User: My target is a LysM domain-containing protein from Bacillaceae, possibly just one domain of it: MVVIVVEQSKHVLRAYKIKRGDTVCSIAREFNISIISILKVNQHKNPKQLTIGDTLAVPMEELA

The starting binder is this nanobody: QLQLVESGGGLVQAGGSMRLSCAASGTSKINSMGWHRQAPGKQRELVARIDDTGTYYDDSVKGRFTISRDNTKNTVYLQMNSLKVEDTAVYYCAATVWDPDDPEILRLYWGQGTQVTVSS

Here is the predicted structure of the unmutated complex.
């Protein structure tokens, strides 16, 4: 079903390259979004130990 | 457009094994793929995920489940061994993919889900 596929693609995320000194908190502040919204799309990453050069998915807007 | 097609679910006895597959159709470059599960009355939880930096497993499945991928087919597999009744859930494939036109965009896709039922 074409409609199902289109709705599954609605989640657009920012591909943020993690830099030295970044925390989820500092990234959340930079993009004016809650820490919770970032965590919801990065559950496989350790928020206390971000890997420099890795990609963190950052929502464009707050998640419900 | 990316479509995720899950297969491999069904009924299995406790202590048994089952392998789930999820194929991503299309030409998109995959950033990460993995599996989530949702048991009745519970929140959807991450089970296992794989990307270029490594693998992740939820503590409840470590040593029993193995995630792997075939990059030539854009397919991820979840080998589930020593299954327990508490593993009963709908298993959802999820993927983040690089946008073909914008290197700063990832797109999140979910599969339809496949039921896994572990009977005692």
């Amino acid at each position: 079903m074409v409609v199902i596929v289109v709705e599954q693609s609605k989640h657009v995320l920012r591909a943020y390259k993690i830099k030295r000194g970044d925390t989820v908190c500092s990234i959340a502040r930079e993009f004016n979004i809650s820490i919770i919204s970032i965590l919801k799309v990065n559950q496989h990453k350790n928020p206390k130990q971000l890997t420099i050069g890795d990609t963190l998915a950052v929502p464009m807007e707050e998640l419900a | 457009q990316l479509q995720l097609v899950e297969s491999g679910g069904g009924l299995v006895q406790a202590g048994g094994s089952m392998r789930l597959s999820c194929a991503a159709s299309g030409t998109s470059k995959i950033n990460s793929m993995g599996w989530h599960r949702q048991a009745p009355g519970k929140q959807r939880e991450l089970v296992a995920r794989i990307d270029d930096t490594g693998t992740y497993y939820d503590d409840s499945v470590k040593g029993r489940f193995t995630i792997s991928r075939d990059n030539t087919k854009n397919t991820v597999y979840l080998q589930m061994n020593s299954l327990k009744v508490e593993d009963t859930a709908v298993y959802y494939c999820a993927a983040t993919v690089w946008d073909p036109d914008d290197p700063e965009i990832l797109r999140l896709y979910w599969g339809q889900g496949t039921q896994v039922t572990v009977s005692s």

Where do they meet?

Expert: The site spans target strands, including His11 to Ala15 and Asp54 to Thr55, and the loop around His44. The binder's CDR3 runs alongside the first stretch, with Glu104, Leu106 and Leu108 making backbone hydrogen bonds to target Ala15, Leu13 and His11, respectively. In CDR2, Arg49 and Tyr56 rest against target His44. Numbering is sequential along each chain and follows no antibody scheme.

All structures and binding outcomes here are computed, not measured. Each trial is compared with the parent, meaning the best design so far.

User: Is the E104Y variant predicted to bind the target worse?

Expert: No, about equally, so the parent stays. Binder Tyr104 keeps the hydrogen bond that glutamate makes with target Ala15. That bond joins the two backbones, which probably explains why such a different side chain is tolerated.

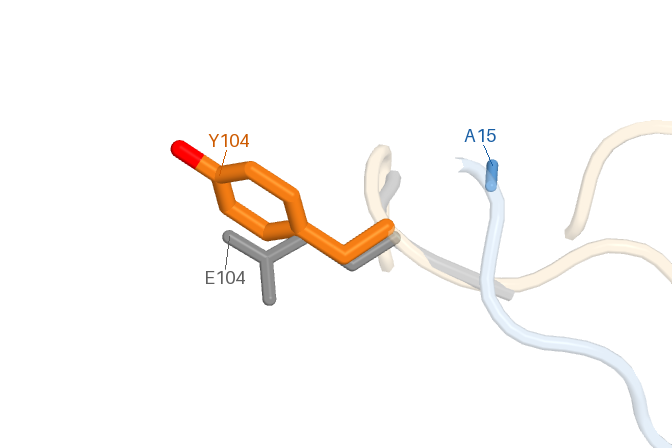
E104Y is shown beside target Ala15, with the old side chain gray, the new one orange and the target blue. These views use one predicted model apiece and draw its polar contacts as dashes; only those that persist from model to model count as bonds in the text.

User: Consider R49S+Y56H+E104R+I105V. Does it raise, lower or preserve predicted binding?

Expert: It lowers it sharply, and the set is dropped. In the parent, these positions touch target His44, Ala15 and Val12. The variant cannot be placed reliably on the target, so its contacts are unknown and no single substitution can be blamed.

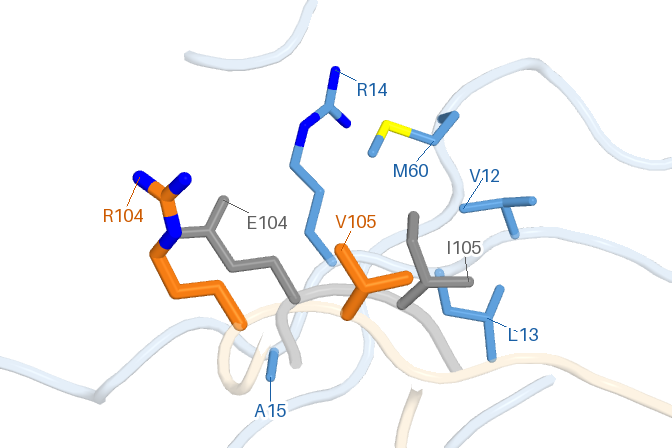
I105V and E104R are shown with target Val12 to Ala15 and Met60.

User: Would you expect E104W to destabilise the complex?

Expert: Yes, the complex is likely destabilised, so Glu104 stays. The parent's backbone bond to target Ala15 gives way to an uncertain binding arrangement. Since tyrosine is tolerated, tryptophan's larger ring system may be harder to accommodate, though no contact confirms this.

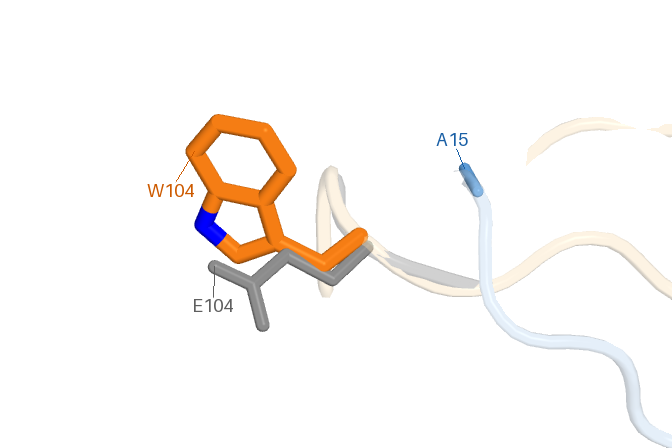
E104W is shown beside target Ala15.

User: Is T53K a neutral change as far as binding goes?

Expert: No, it is predicted to be highly beneficial, and this variant becomes the parent. In CDR2, Thr53 only grazes target Asp54, whereas the longer, positively charged lysine forms a salt bridge with it. Binder Leu46 and Arg49 also gain hydrogen bonds to target Gln43 and His44, while some packing and the salt bridge from binder Asp51 to target Lys45 are lost. The gain may reflect both the new charge pair and this resettling.

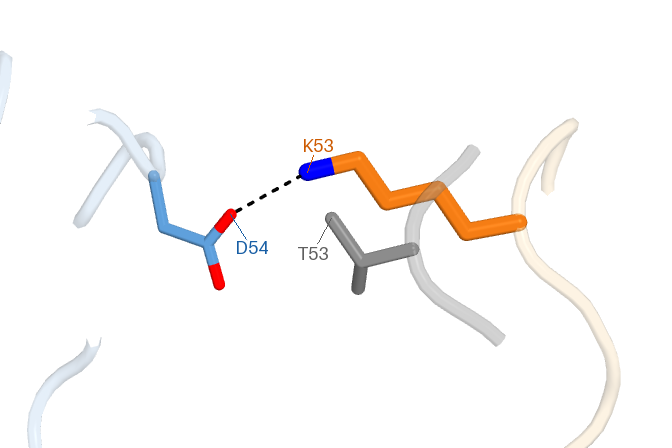
T53K is shown beside target Asp54.

User: Can you tell me whether L108W improves or worsens binding?

Expert: It improves predicted binding and is carried forward. Binder Trp108 keeps the backbone bond and packing at target His11 and also reaches Leu13 and Val41, plausibly burying more hydrophobic surface. The polar contacts rearrange too: binder Asp51 regains its salt bridge, Lys53 loses its own, and the new hydrogen bonds from Leu46 and Arg49 disappear.

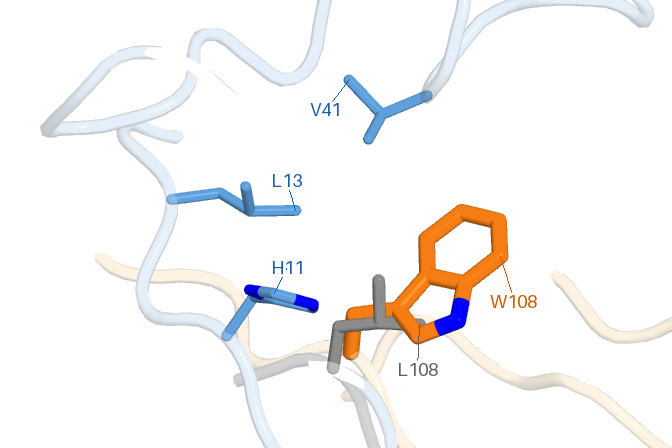
L108W is shown with target His11, Leu13 and Val41.

User: Is the W108D variant going to bind worse?

Expert: Yes, worse in the prediction, and it is set aside. Binder Asp108 loses the backbone bond and the packing, and only brushes target Lys10, His11 and Leu13. A short, charged side chain seems poorly suited to this largely nonpolar patch.

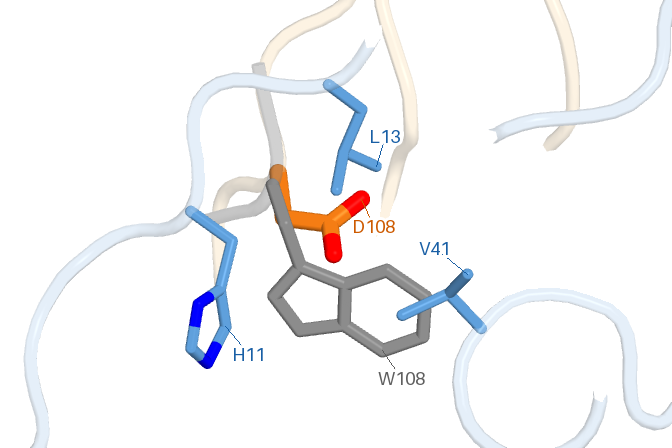
W108D is shown with target His11, Leu13 and Val41.

User: Consider W108S. Does it raise, lower or preserve binding?

Expert: It lowers predicted binding, so Trp108 stays. Serine retains the backbone bond to target His11 but gives up the packing against His11, Leu13 and Val41. This suggests that the side chain here contributes something beyond the backbone pairing.

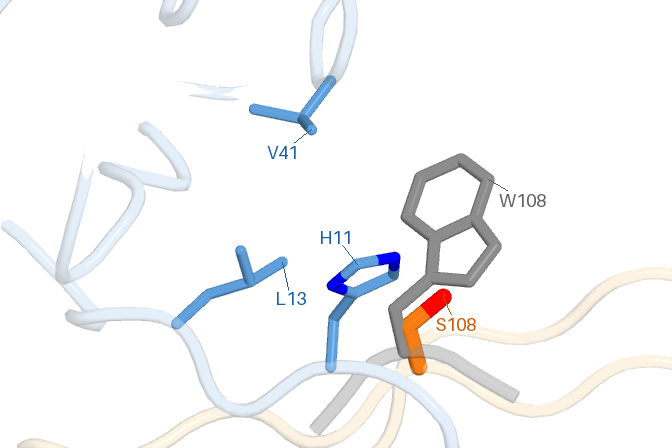
W108S is shown with target His11, Leu13 and Val41.

User: Would you expect S32Y+T96I+W98Y+W108L to destabilise the complex?

Expert: Yes, it is likely to be greatly destabilised, and the parent stands. The set replaces binder Trp98, which lies against target Ala15 and Thr55, along with Trp108 and light contacts to target His44 and Leu13. No dependable arrangement emerges for the variant, so the individual effects cannot be separated.

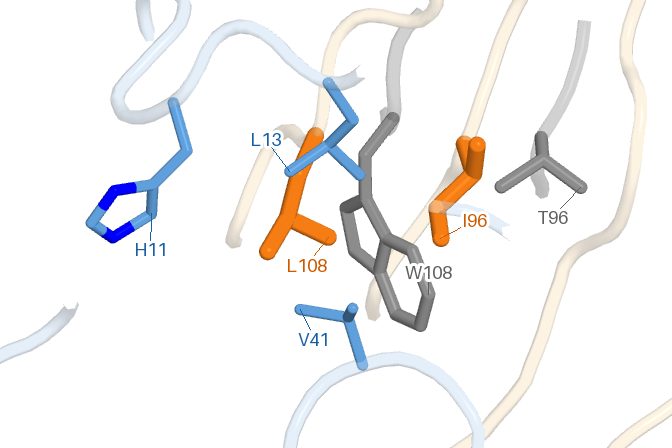
W108L and T96I are shown with target His11, Leu13 and Val41.

User: Is E104D a neutral change for binding?

Expert: Yes, it is predicted to be neutral and is not kept. Aspartate shortens the side chain while preserving the charge and the backbone bond to target Ala15.

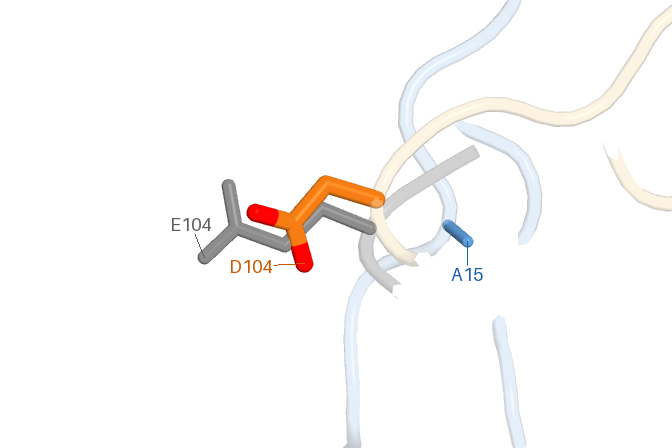
E104D is shown beside target Ala15.

User: Does N31F+S32A+R107Y+W108L improve or worsen binding?

Expert: It improves predicted binding, giving a new parent. In CDR1, Phe31 settles against target Thr55, where asparagine has no lasting contact, and Ala32 gives up serine's faint touch on target His44. Binder Tyr107 lies against target Lys10 and Val12, whereas arginine only skims His11 and Val12. Binder Leu108 holds on to target His11 and Leu13 but not Val41.

The polar contacts of binder Leu46, Arg49 and Lys53 return as those of Asp51 go. The new aromatic rings may supply the gain, but this trial alone cannot assign credit.

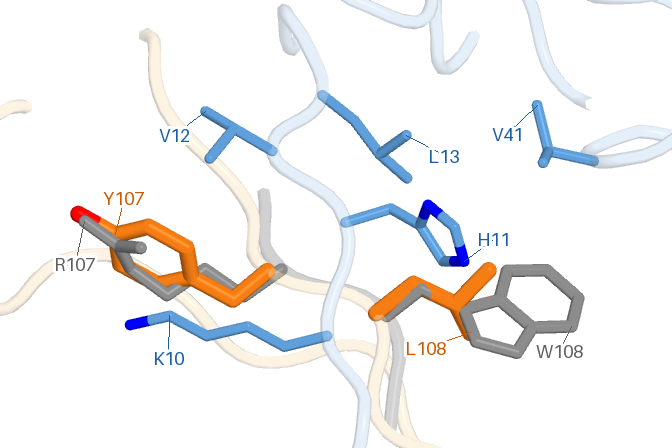
W108L and R107Y are shown with target Lys10 to Leu13 and Val41.

User: On this parent, is E104D going to bind worse?

Expert: No, it is expected to bind about equally, and Glu104 stays. The backbone bond to target Ala15 again survives the shorter side chain.

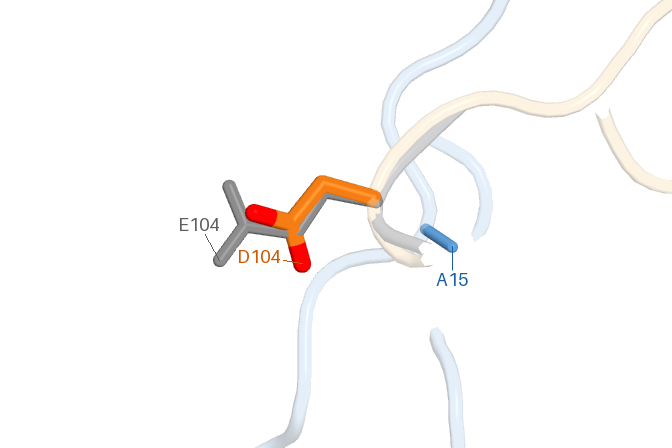
E104D is shown next to target Ala15.

User: Consider L106N. Does it raise, lower or preserve binding?

Expert: It lowers predicted binding steeply and is discarded. Binder Asn106 keeps the backbone bond to target Leu13 but loses leucine's packing against Ala15. Binder Phe31 and Trp98 lose their packing too. Asparagine is similar in size but polar, so leucine's hydrophobic character probably helps hold this cluster together.

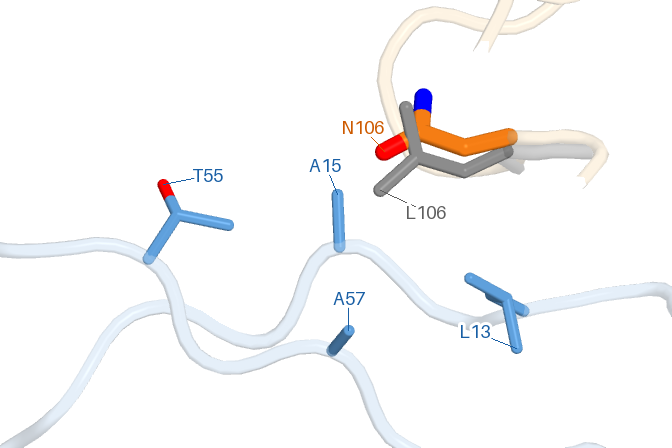
L106N is shown with target Leu13, Ala15, Thr55 and Ala57.

User: Would you expect Y107R to destabilise the complex?

Expert: Yes, probably severely, so Tyr107 stays. Restoring arginine trades the ring's packing against target Lys10 and Val12 for glancing contacts. Binder Leu4 also loses its hydrogen bond to target Gln8, and binder Leu108 its contact with target Leu13. This reversion isolates Tyr107 as important to the parent. Its ring likely suits valine and the hydrocarbon part of lysine better than another positive charge does.

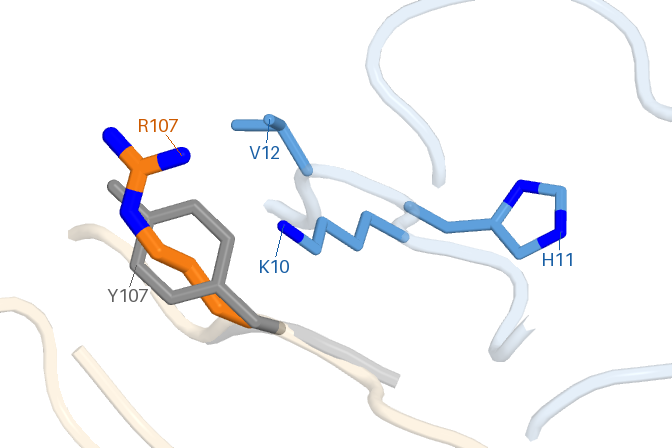
Y107R is shown with target Lys10, His11 and Val12.

User: Is Y56T neutral as far as binding goes?

Expert: Yes, neutral in the prediction, and the parent is unchanged. Binder Thr56 rests against target His44 as tyrosine does, so this contact does not appear to need an aromatic ring.

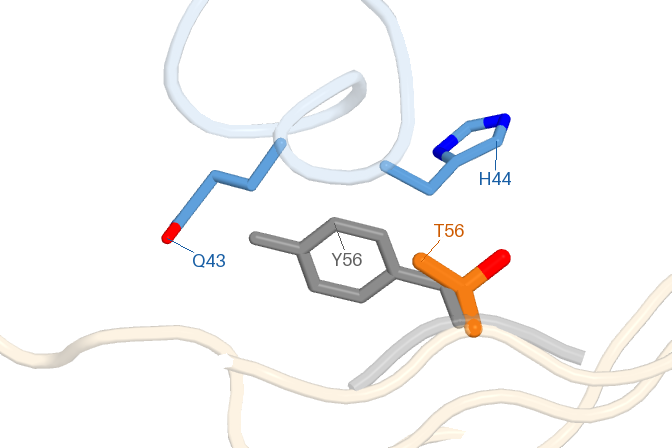
Y56T is shown with target Gln43 and His44.

User: Can you tell me whether F31T improves or worsens binding?

Expert: It greatly worsens predicted binding, so Phe31 is retained. Threonine fails to maintain the contact with target Thr55, and binder Leu108 stops packing against target His11. Neither threonine nor the original asparagine makes a steady contact here, suggesting that the ring's reach and nonpolar surface matter.

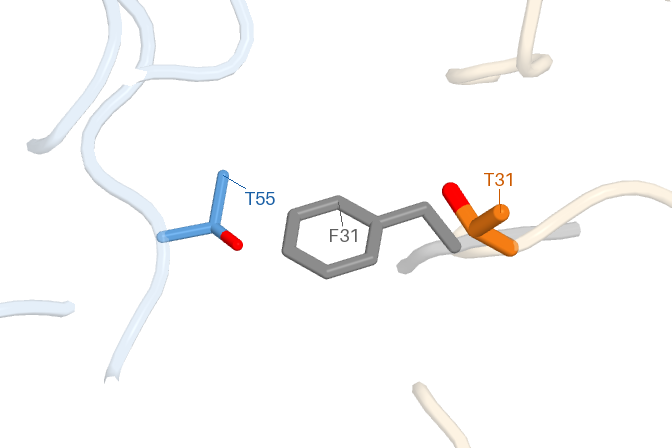
F31T is shown beside target Thr55.

User: Is the D51S+W98F+E104L+Y107R variant going to bind worse?

Expert: Yes, it is predicted to bind far worse and is dropped. Locally, much looks intact: Ser51 gains contact with target His44, Phe98 touches target Thr55 as well as Ala15, and Leu104 keeps its backbone bond. However, Arg107 retains target Val12 without Lys10, and the binder shifts, losing hydrogen bonds to target Gln8 and Gln43. Y107R is very damaging alone and could account for this, leaving the other substitutions' effects unresolved.

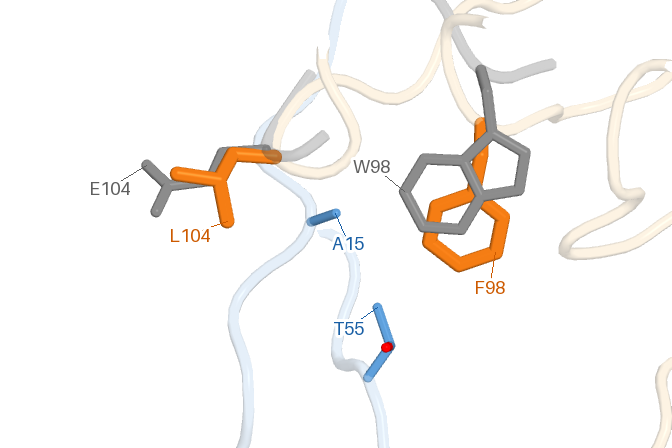
E104L and W98F are shown with target Ala15 and Thr55.

User: Consider W98G. Does it raise, lower or preserve binding?

Expert: It lowers predicted binding by a wide margin, and Trp98 stays. Glycine removes the rings that cover target Ala15, and binder Phe31 also comes away from target Thr55. Lost packing and a more flexible CDR3 are both plausible causes.

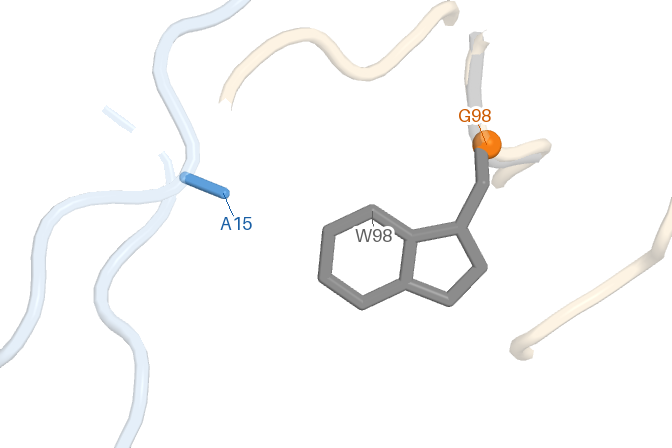
W98G is shown beside target Ala15.

User: Would you expect T96I to destabilise the complex?

Expert: No, stability likely stays about the same, and the substitution is not kept. Binder Ile96 sits against target Leu13, which threonine hardly reaches, and binder Leu106 now packs there too. These added contacts bring no clear benefit, and the structure does not reveal why.

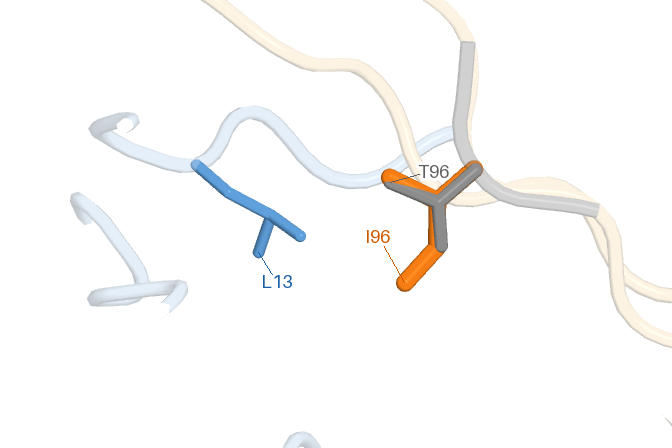
T96I is shown beside target Leu13.

User: Is R49D a neutral change for binding?

Expert: No, it is predicted to be strongly detrimental, so Arg49 stays. Aspartate still hydrogen-bonds to and packs against target His44. Elsewhere, binder Leu108 loses packing with target His11, while binder Leu106 gains it with target Ala57. These contacts do not explain so large a drop, though the charge reversal may contribute.

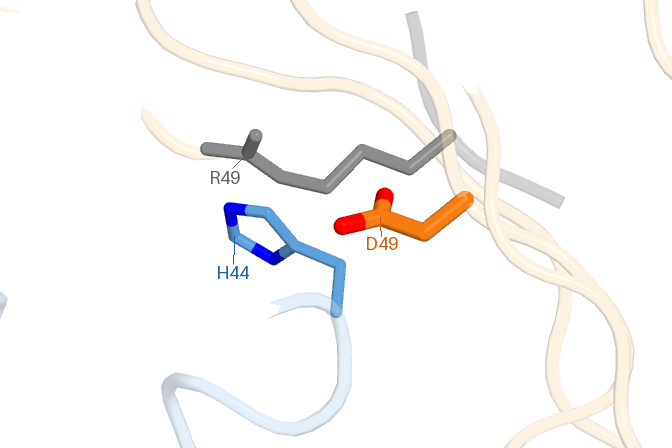
R49D is shown beside target His44.

User: Which design comes out best overall?

Expert: The one carrying N31F+S32A+T53K+R107Y, with position 108 back at its original leucine. It is predicted to bind far better than the start, and its interface is modelled with confidence.

Its sequence is: QLQLVESGGGLVQAGGSMRLSCAASGTSKIFAMGWHRQAPGKQRELVARIDDKGTYYDDSVKGRFTISRDNTKNTVYLQMNSLKVEDTAVYYCAATVWDPDDPEILYLYWGQGTQVTVSS

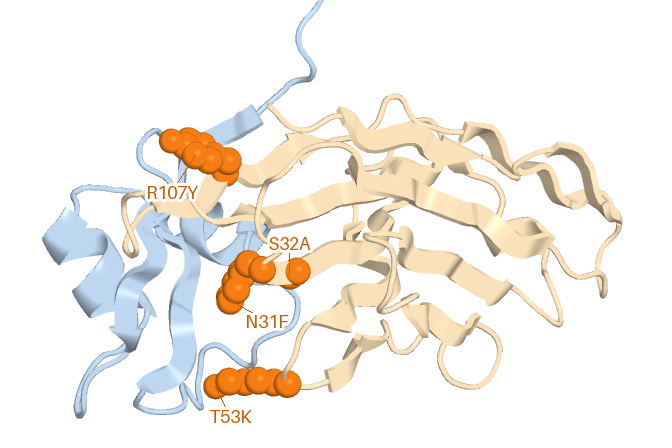
The whole final complex is shown with the target pale blue, the binder pale orange and the side chains that differ from the start as orange spheres.

User: What does this target want from a binder?

Expert: The predictions favor a CDR3 whose backbone pairs with target His11, Leu13 and Ala15, surrounded by hydrophobic and aromatic side chains. Binder Leu106 and Trp98 cover target Ala15, Tyr107 lies on target Lys10 and Val12, and Phe31 reaches from CDR1 to target Thr55. Binder position 108 favors a sizeable hydrophobic residue: tryptophan beats leucine in an earlier parent, although leucine serves in the best design.

In CDR2, they favor positive side chains, with Lys53 near target Asp54 and Arg49 at target His44. There is more freedom at binder position 56, which accepts threonine, at 96, which accepts isoleucine, and at 104, which accepts aspartate or tyrosine.

They argue against small or polar replacements at binder positions 31, 98, 106 and 108, arginine at 107, aspartate at 49 and tryptophan at 104. Keeping the backbone hydrogen bonds is not enough to preserve predicted binding when the packing around them is lost.